# Changes to a nanobody directed at a Prunus HMA domain

The target was an HMA domain-containing protein from Prunus.

Target sequence: MKQKITIEAQIQCDKCRSQAMKIAVAEDGVISVAFQGPNRDKMVITGDGVDAADMAKSLRKKLGYADLVSVEEITEKKA

Starting nanobody, numbered sequentially: DVQLQASGGGSVQAGGSLRLSCVASQNVSSLNILGWYRQVPGSQRERVALIQGDVIVYAGSVEGRFTISRDNAKNSIYLQMNNLKPEDSAVYYCRATYDRIYWGQGTQVTVSS

A model of the two together, with the target as the first chain:
């Protein structure tokens, strides 16, 4: 099941962003990881069968603050 | 669709080195999660290495011995494999994510004692 996962975190430096990325890409099923928002502190992950709660927990443990904002099923239409 | 073509496999003695290459038919950017998996017959495919942007993740069994890299200008992903062991023998698959997960055909690596 494809998903779009949005996590808010306190990511204020390149090293913090790199650690967040490392945690996110290591989760099974992750397809993409991007940072959005004016401060690039909102993580948008797309994936297939990703455990979003576990990802948020791992991020929170490393970064101090991470909030799972949403998990949405992605409906993909390709001809 | 995205096509991934892996190459560089072969036979090598234990302790030797090989460098795998994978060329994608679409542009590679920092948004794509790229990597290498491997599989022996009868077992599940296992993650070896992933890279996205400057972020790299290795399986514990290969850390310190394998190095993943990429070249966006050449749409290519590489896996430098040093100090190879017989347990590294497998079919190695490159993997890339765009709109979904794409797999290459695989390249055989055989490490002899």
């Amino acid at each position: 099941m494809k998903q779009k996962i949005t996590i808010e975190a306190q990511i204020q430096c390149d090293k913090c962003r790199s650690q967040a990325m490392k945690i996110a890409v290591a989760e099974d099923g992750v397809i993409s990881v991007a940072f959005q928002g004016p401060n690039r502190d909102k993580m948008v992950i797309t994936g297939d069968g990703v455990d979003a709660a576990d990802m948020a927990k791992s991020l929170r443990k490393k970064l101090g603050y991470a909030d799972l904002v949403s998990v949405e099923e992605i409906t993909e239409k390709k001809a | 669709d995205v096509q991934l073509q892996a190459s560089g496999g072969g036979s090598v003695q234990a302790g030797g080195s090989l460098r795998l290459s994978c060329v994608a038919s679409q542009n590679v950017s920092s948004l794509n999660i790229l990597g290498w998996y491997r599989q022996v017959p009868g077992s599940q495919r296992e993650r070896v290495a992933l890279i996205q942007g400057d972020v790299i993740v290795y399986a514990g069994s290969v850390e310190g011995r394998f190095t993943i890299s990429r070249d966006n200008a050449k749409n290519s992903i590489y896996l430098q494999m040093n100090n190879l062991k017989p347990e590294d023998s497998a079919v190695y698959y490159c993997r890339a994510t765009y709109d979904r997960i794409y797999w290459g055909q695989g390249t055989q690596v055989t490490v002899s004692s």

All structures and outcomes were computed, and none was measured experimentally.

## Trial 1: I56Q/T97M

In the starting binder, the first reference, Ile56 grazed target Lys22, while Thr97 lay against target Ile31 and hydrogen-bonded to its backbone. The predicted affinity of I56Q/T97M, set against the reference, came out behind. No reliable complex emerged, possibly because methionine lacks threonine's hydrogen-bonding hydroxyl.

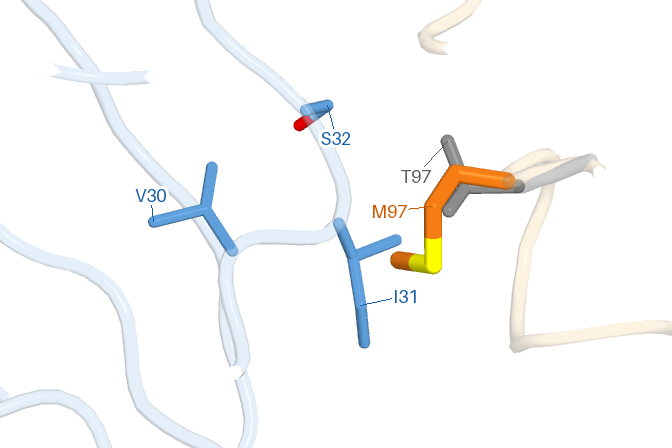
T97M overlaid on the reference pose near target Val30, Ile31 and Ser32, with the old side chain gray, the new orange and the target blue. In every panel, a dashed line is a polar contact in that particular model; the discussion ignores those that don't recur across predictions.

## Trial 2: V55I/R100W

Binder Val55 contacted Ser18, Met21 and Lys22 on the target helix, and Arg100 brushed target Lys2 and Ile31. With V55I/R100W applied, binding was predicted to go up. Ile55 kept the same partners, while Trp100 rested against target Lys2 and Lys78. An aromatic ring probably suited these lysines better than another positive charge, although isoleucine may also have helped. Both changes entered the reference.

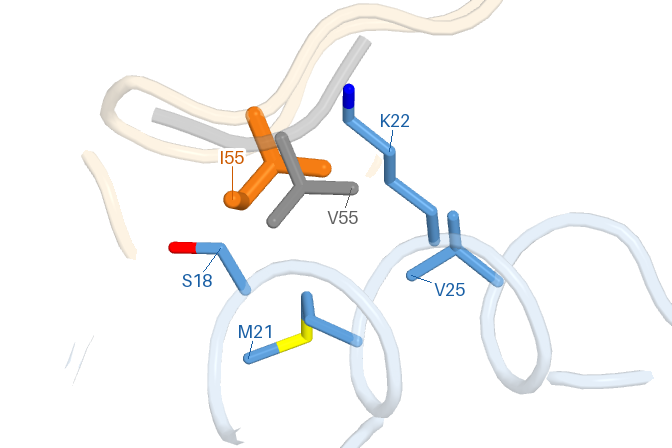
V55I beside target Ser18, Met21, Lys22 and Val25.

## Trial 3: L50F/I101Y

Binder Leu50 touched target Val25, and Ile101 covered target Gly29 and Ile31. I judged L50F/I101Y a heavy loser for predicted binding. The binder could not be placed confidently, suggesting that one or both rings were too bulky.

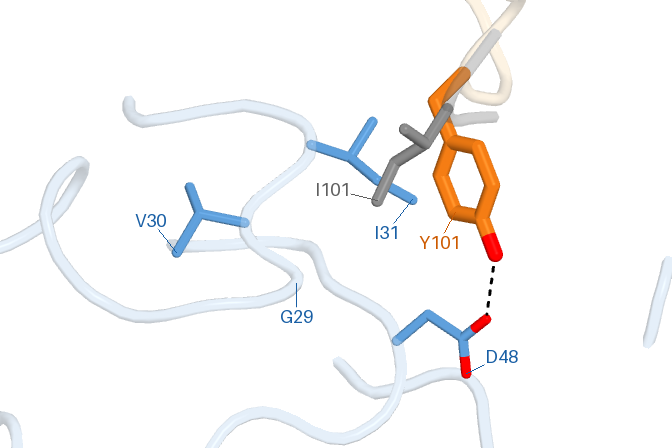
I101Y near target Gly29, Ile31 and Asp48.

## Trial 4: Q52F/W100R

Binder Gln52 skimmed target Met21, Val25 and Val33, while Trp100 met target Lys2 and Lys78. Our model estimated that Q52F/W100R diminished binding. Phe52 settled against Met21 and Val25, but Arg100 only grazed target Ile31. Losing the tryptophan's packing plausibly outweighed any gain on the helix.

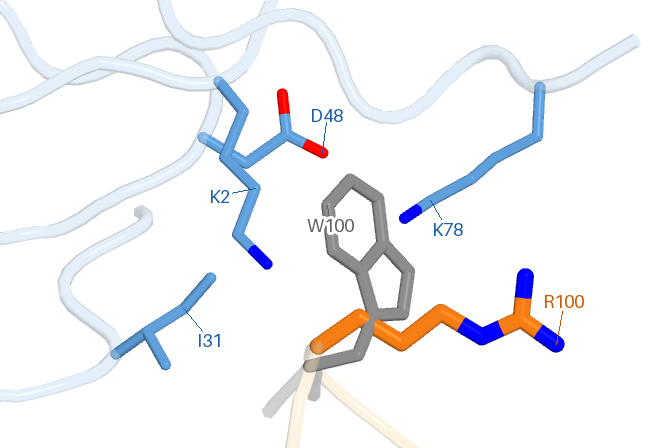
W100R near target Lys2, Ile31 and Lys78.

## Trial 5: I33T/T97W

Binder Ile33 sat against target Val25 and Val30, and Thr97 bonded to the backbone of target Ile31. The computed affinity of I33T/T97W came out far behind the reference. No dependable pose was found. Threonine probably weakened a hydrophobic contact, while tryptophan may have crowded the target strand.

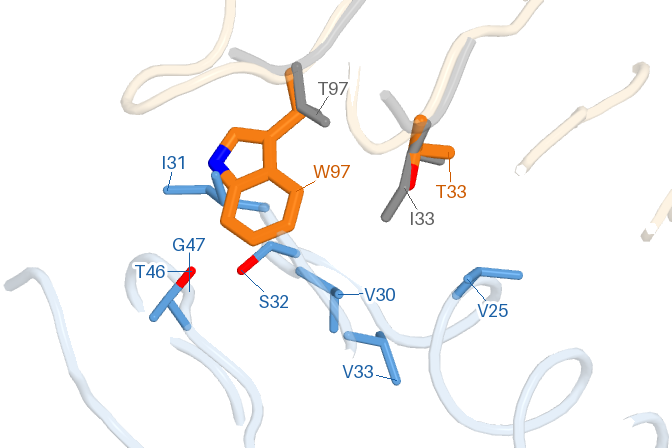
I33T/T97W overlaid on the reference pose near target Val25, Val30 and Ile31.

## Trial 6: I33S/W100R

These changes replaced the binder isoleucine on target Val25 and Val30 and the tryptophan on target Lys2 and Lys78. With I33S/W100R applied, modelled binding went down sharply, and the binder's placement became uncertain. Arg100 had allowed a defined complex before, so the small, polar serine was the likelier cause.

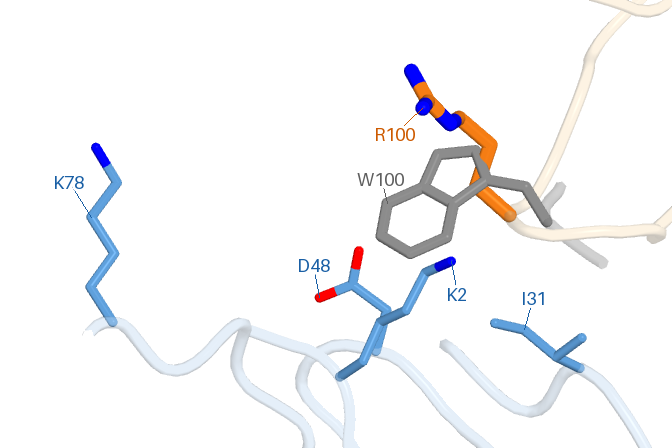
W100R with target Lys2, Ile31, Asp48 and Lys78.

## Trial 7: I33T/W100R

Binder Ile33, on the two target valines, now became threonine, while Trp100, on the target lysines, again became arginine. I rated I33T/W100R a severe loss for predicted binding. Again no convincing complex formed. Threonine is branched like isoleucine, but apparently could not replace its nonpolar bulk.

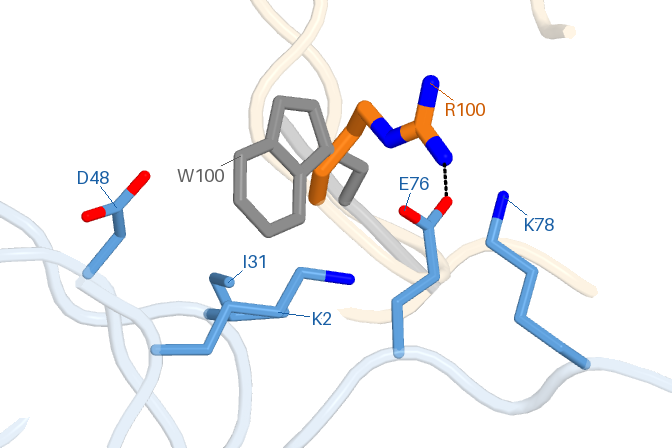
W100R near target Lys2, Glu76 and Lys78.

## Trial 8: V28I/Q52H

Binder Val28 had no consistent target contact, and Gln52 only brushed target Met21, Val25 and Val33. Our model estimated that V28I/Q52H boosted binding. His52 lay against Met21 and Val25, whereas Ile28 still lacked a steady partner. The compact ring was the likelier contributor, though it was not tested alone. Both changes were carried forward.

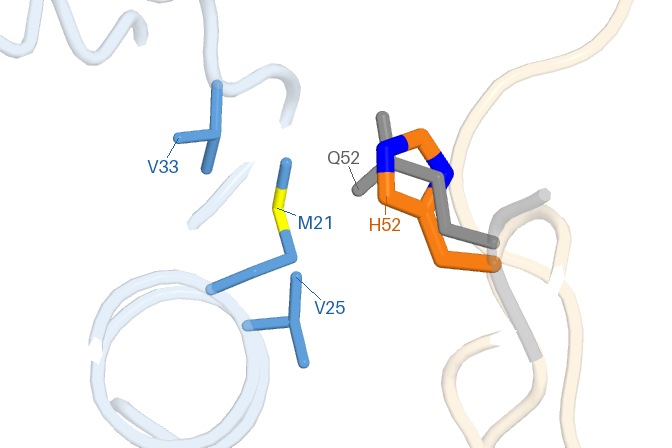
Q52H beside target Met21, Val25 and Val33.

## Trial 9: L50V/D99V

Binder Leu50 now only grazed target Val25 and Ala26, and the backbone of Asp99 bonded to target Lys2. The predicted affinity of L50V/D99V came out ahead of the reference. Val50 fitted against Val25, and Val99 kept the backbone bond. Elsewhere, binder Asn32 gained a hydrogen bond to the backbone of target Ile31, and binder Tyr37 gained packing and a hydrogen bond with target Asp28.

The smaller Val50 may have let the surfaces settle closer, while Val99 may have relieved repulsion from target Glu76, which lay near Asp99 at the start. This variant became the reference.

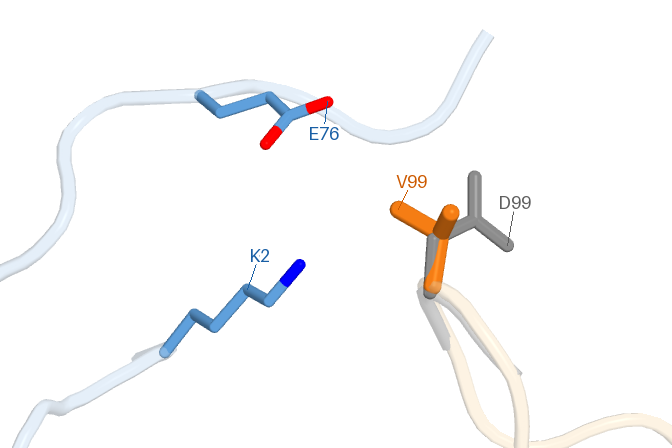
D99V near target Lys2 and Glu76.

## Trial 10: T97D/I101F

Binder Thr97 and Ile101 both touched target Ile31, with Ile101 also covering target Gly29 and bonding through its backbone to target Lys78. With T97D/I101F applied, binding was expected to fall steeply. No reliable arrangement was found. Burying a charge beside Ile31 was probably costly, and phenylalanine may have fitted poorly.

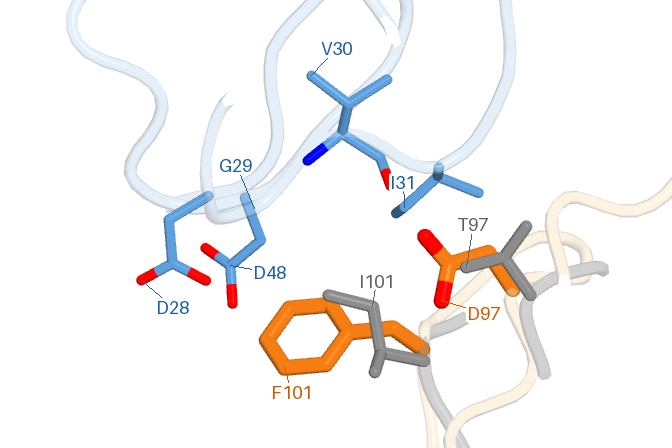
T97D/I101F near target Asp28, Gly29 and Ile31.

## Trial 11: H52Y/W100R

Binder His52 contacted target Met21 and Val25, while Trp100 now reached target Lys2, Glu76, Lys77 and Lys78. I called H52Y/W100R a loser for predicted binding. Tyr52 kept histidine's partners and added packing with target Val33 and a hydrogen bond to its backbone. However, Arg100 merely brushed target Ile31, and binder Val50 lost Val25. Those losses seemingly outweighed the gains.

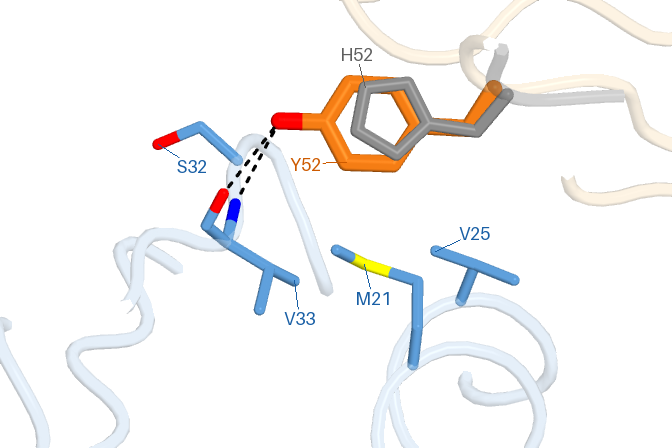
H52Y beside target Met21, Val25 and Val33.

## Trial 12: V50Q/R95E

Binder Val50 rested on target Val25, and Arg95 hydrogen-bonded to the backbone of target Asp28. Our model estimated that V50Q/R95E greatly diminished binding. It gave no trustworthy pose. Glutamate was probably repelled by Asp28, while glutamine brought a polar group to a hydrophobic contact.

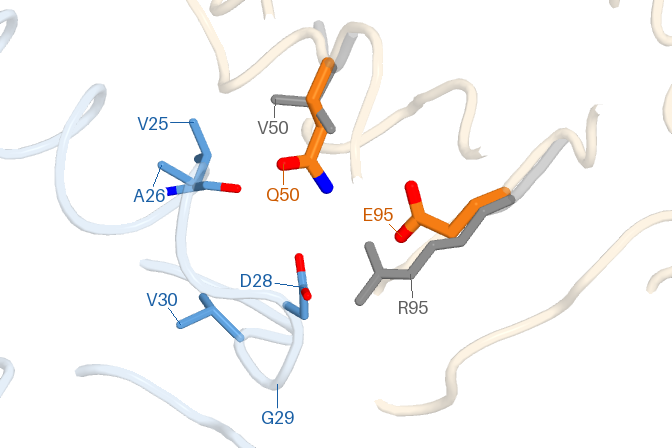
V50Q/R95E overlaid on the reference pose near target Val25 and Asp28.

## Trial 13: R95N/Y98L

Binder Arg95 held the backbone of target Asp28, whereas Tyr98 scarcely met target Ile31. The modelled affinity of R95N/Y98L came out far behind the reference. The complex was poorly defined. Asparagine may have been too short to reach Asp28, or Tyr98 may have supported the binder's CDR3 loop.

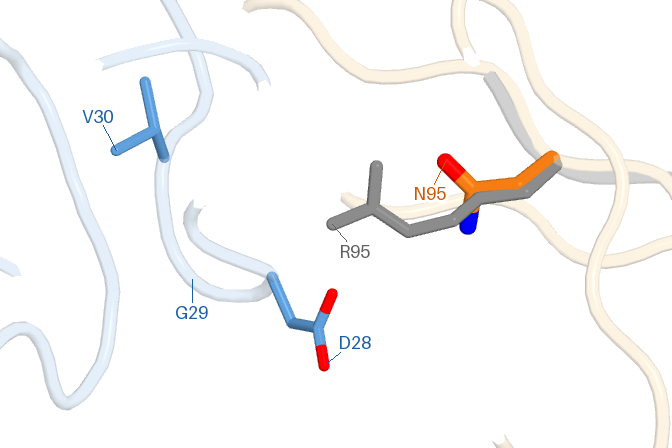
R95N overlaid on the reference pose near target Asp28, Gly29 and Val30.

## Trial 14: I33L/I101W

Binder Ile33 touched target Val25 and Val30, and Ile101 lay over target Gly29 and Ile31. With I33L/I101W applied, predicted binding dropped steeply. No clear pose emerged although both positions stayed hydrophobic, suggesting that shape and size mattered too.

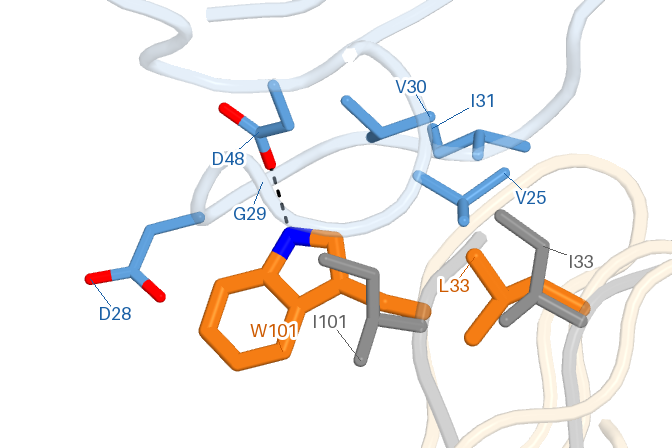
I33L/I101W near target Val25, Gly29, Val30 and Ile31.

## Trial 15: V50M/R95K

Binder Val50 met target Val25, and Arg95 bonded to target Asp28. I judged V50M/R95K a major loss for computed binding. The binder found no assured placement. Methionine may have been too long, or lysine an inadequate substitute for arginine.

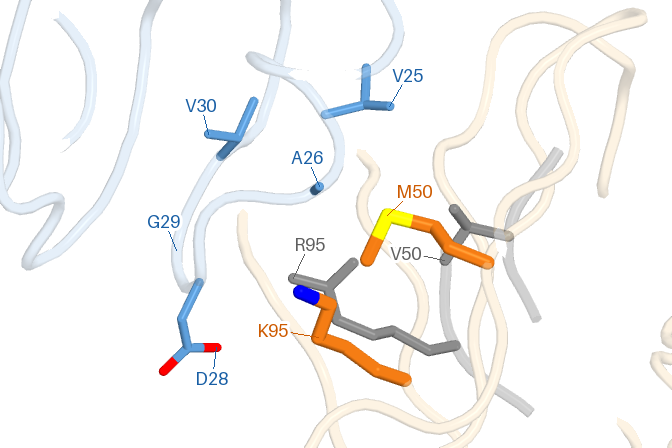
V50M/R95K near target Val25, Ala26 and Asp28.

## Trial 16: I33R/I55E

Binder Ile33 contacted target Val25 and Val30, while Ile55 lay along target Ser18, Met21 and Lys22. Our model estimated that I33R/I55E sharply diminished binding. No credible complex resulted, probably because charged groups displaced nonpolar packing at one or both sites.

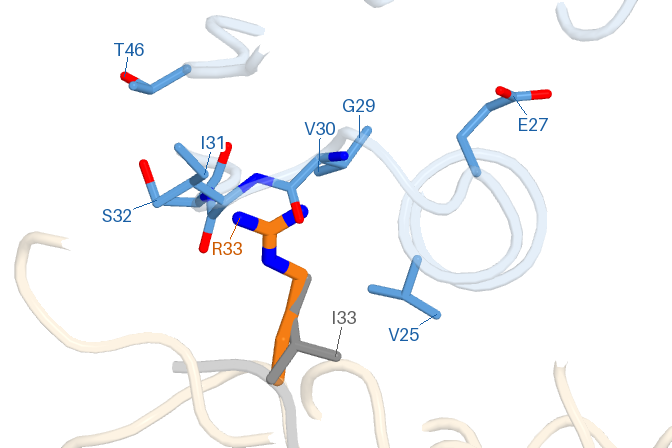
I33R overlaid on the reference pose near target Val25, Glu27 and Val30.

## Trial 17: R95K/Y98N

Binder Arg95 bonded to the backbone of target Asp28, and Tyr98 grazed target Ile31. The predicted affinity of R95K/Y98N came out far behind the reference. Lys95 and Asn98 preserved those contacts, but binder Asn32 lost its hydrogen bond to Ile31. The contacts did not fully explain so large a fall.

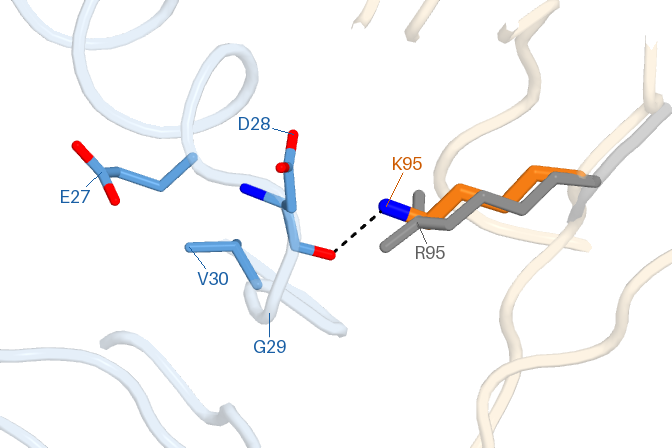
R95K beside target Glu27, Asp28 and Gly29.

## Trial 18: V99L/I101Y

The backbones of binder Val99 and Ile101 bonded to target Lys2 and Lys78 respectively, and Ile101 covered target Gly29 and Ile31. With V99L/I101Y applied, binding was predicted to go far down. Leu99 kept its bond. Tyr101 kept the packing, reached target Asp48 and bonded to the backbones of target Asp28 and Gly29, but lost the Lys78 bond. Binder Trp100 exchanged target Glu76 and Lys78 for Ile31 and Asp48. A looser hold on the target's C-terminal tail may have cost more than the new contacts returned.

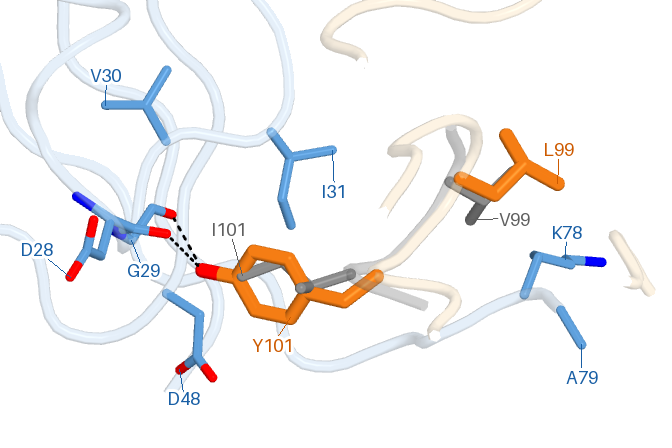
V99L/I101Y near target Asp28, Gly29, Asp48 and Lys78.

## The resulting design: V28I/L50V/Q52H/V55I/D99V/R100W

The best design was that of trial 9, which also carried the changes from trials 2 and 8. Its interface was modelled confidently, and it was predicted to bind far better than the start.

Final sequence: DVQLQASGGGSVQAGGSLRLSCVASQNISSLNILGWYRQVPGSQRERVAVIHGDIIVYAGSVEGRFTISRDNAKNSIYLQMNNLKPEDSAVYYCRATYVWIYWGQGTQVTVSS

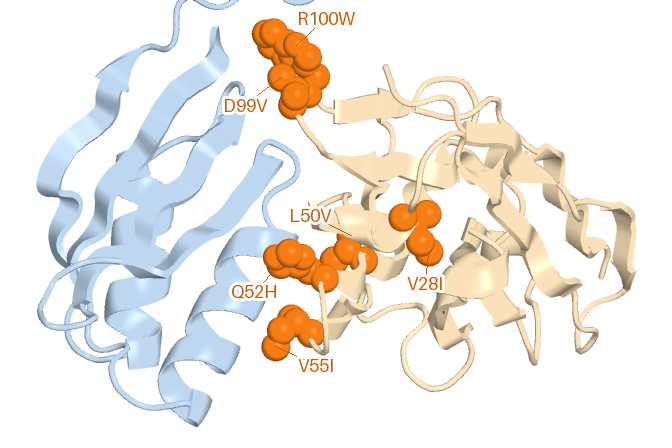
The final complex, with the target pale blue, the binder pale orange and changed side chains as orange spheres.

Against the target helix, the predictions favored compact side chains on the binder: aliphatic Ile33, Val50 and Ile55, and the small ring of His52. Along target residues 26 to 31, they favored hydrogen bonds from binder Asn32, Tyr37, Arg47, Arg95 and Thr97, mostly to backbone atoms. Near the target's lysine-rich termini, they favored uncharged Val99, aromatic Trp100 and aliphatic Ile101.

Because changes came in pairs, individual preferences remained inferences. The predictions disfavored variants that replaced binder Ile33, Arg95, Thr97 or Tyr98, restored Arg100, put long or bulky residues at position 50, or placed an aromatic ring at 101, even when it added hydrogen bonds.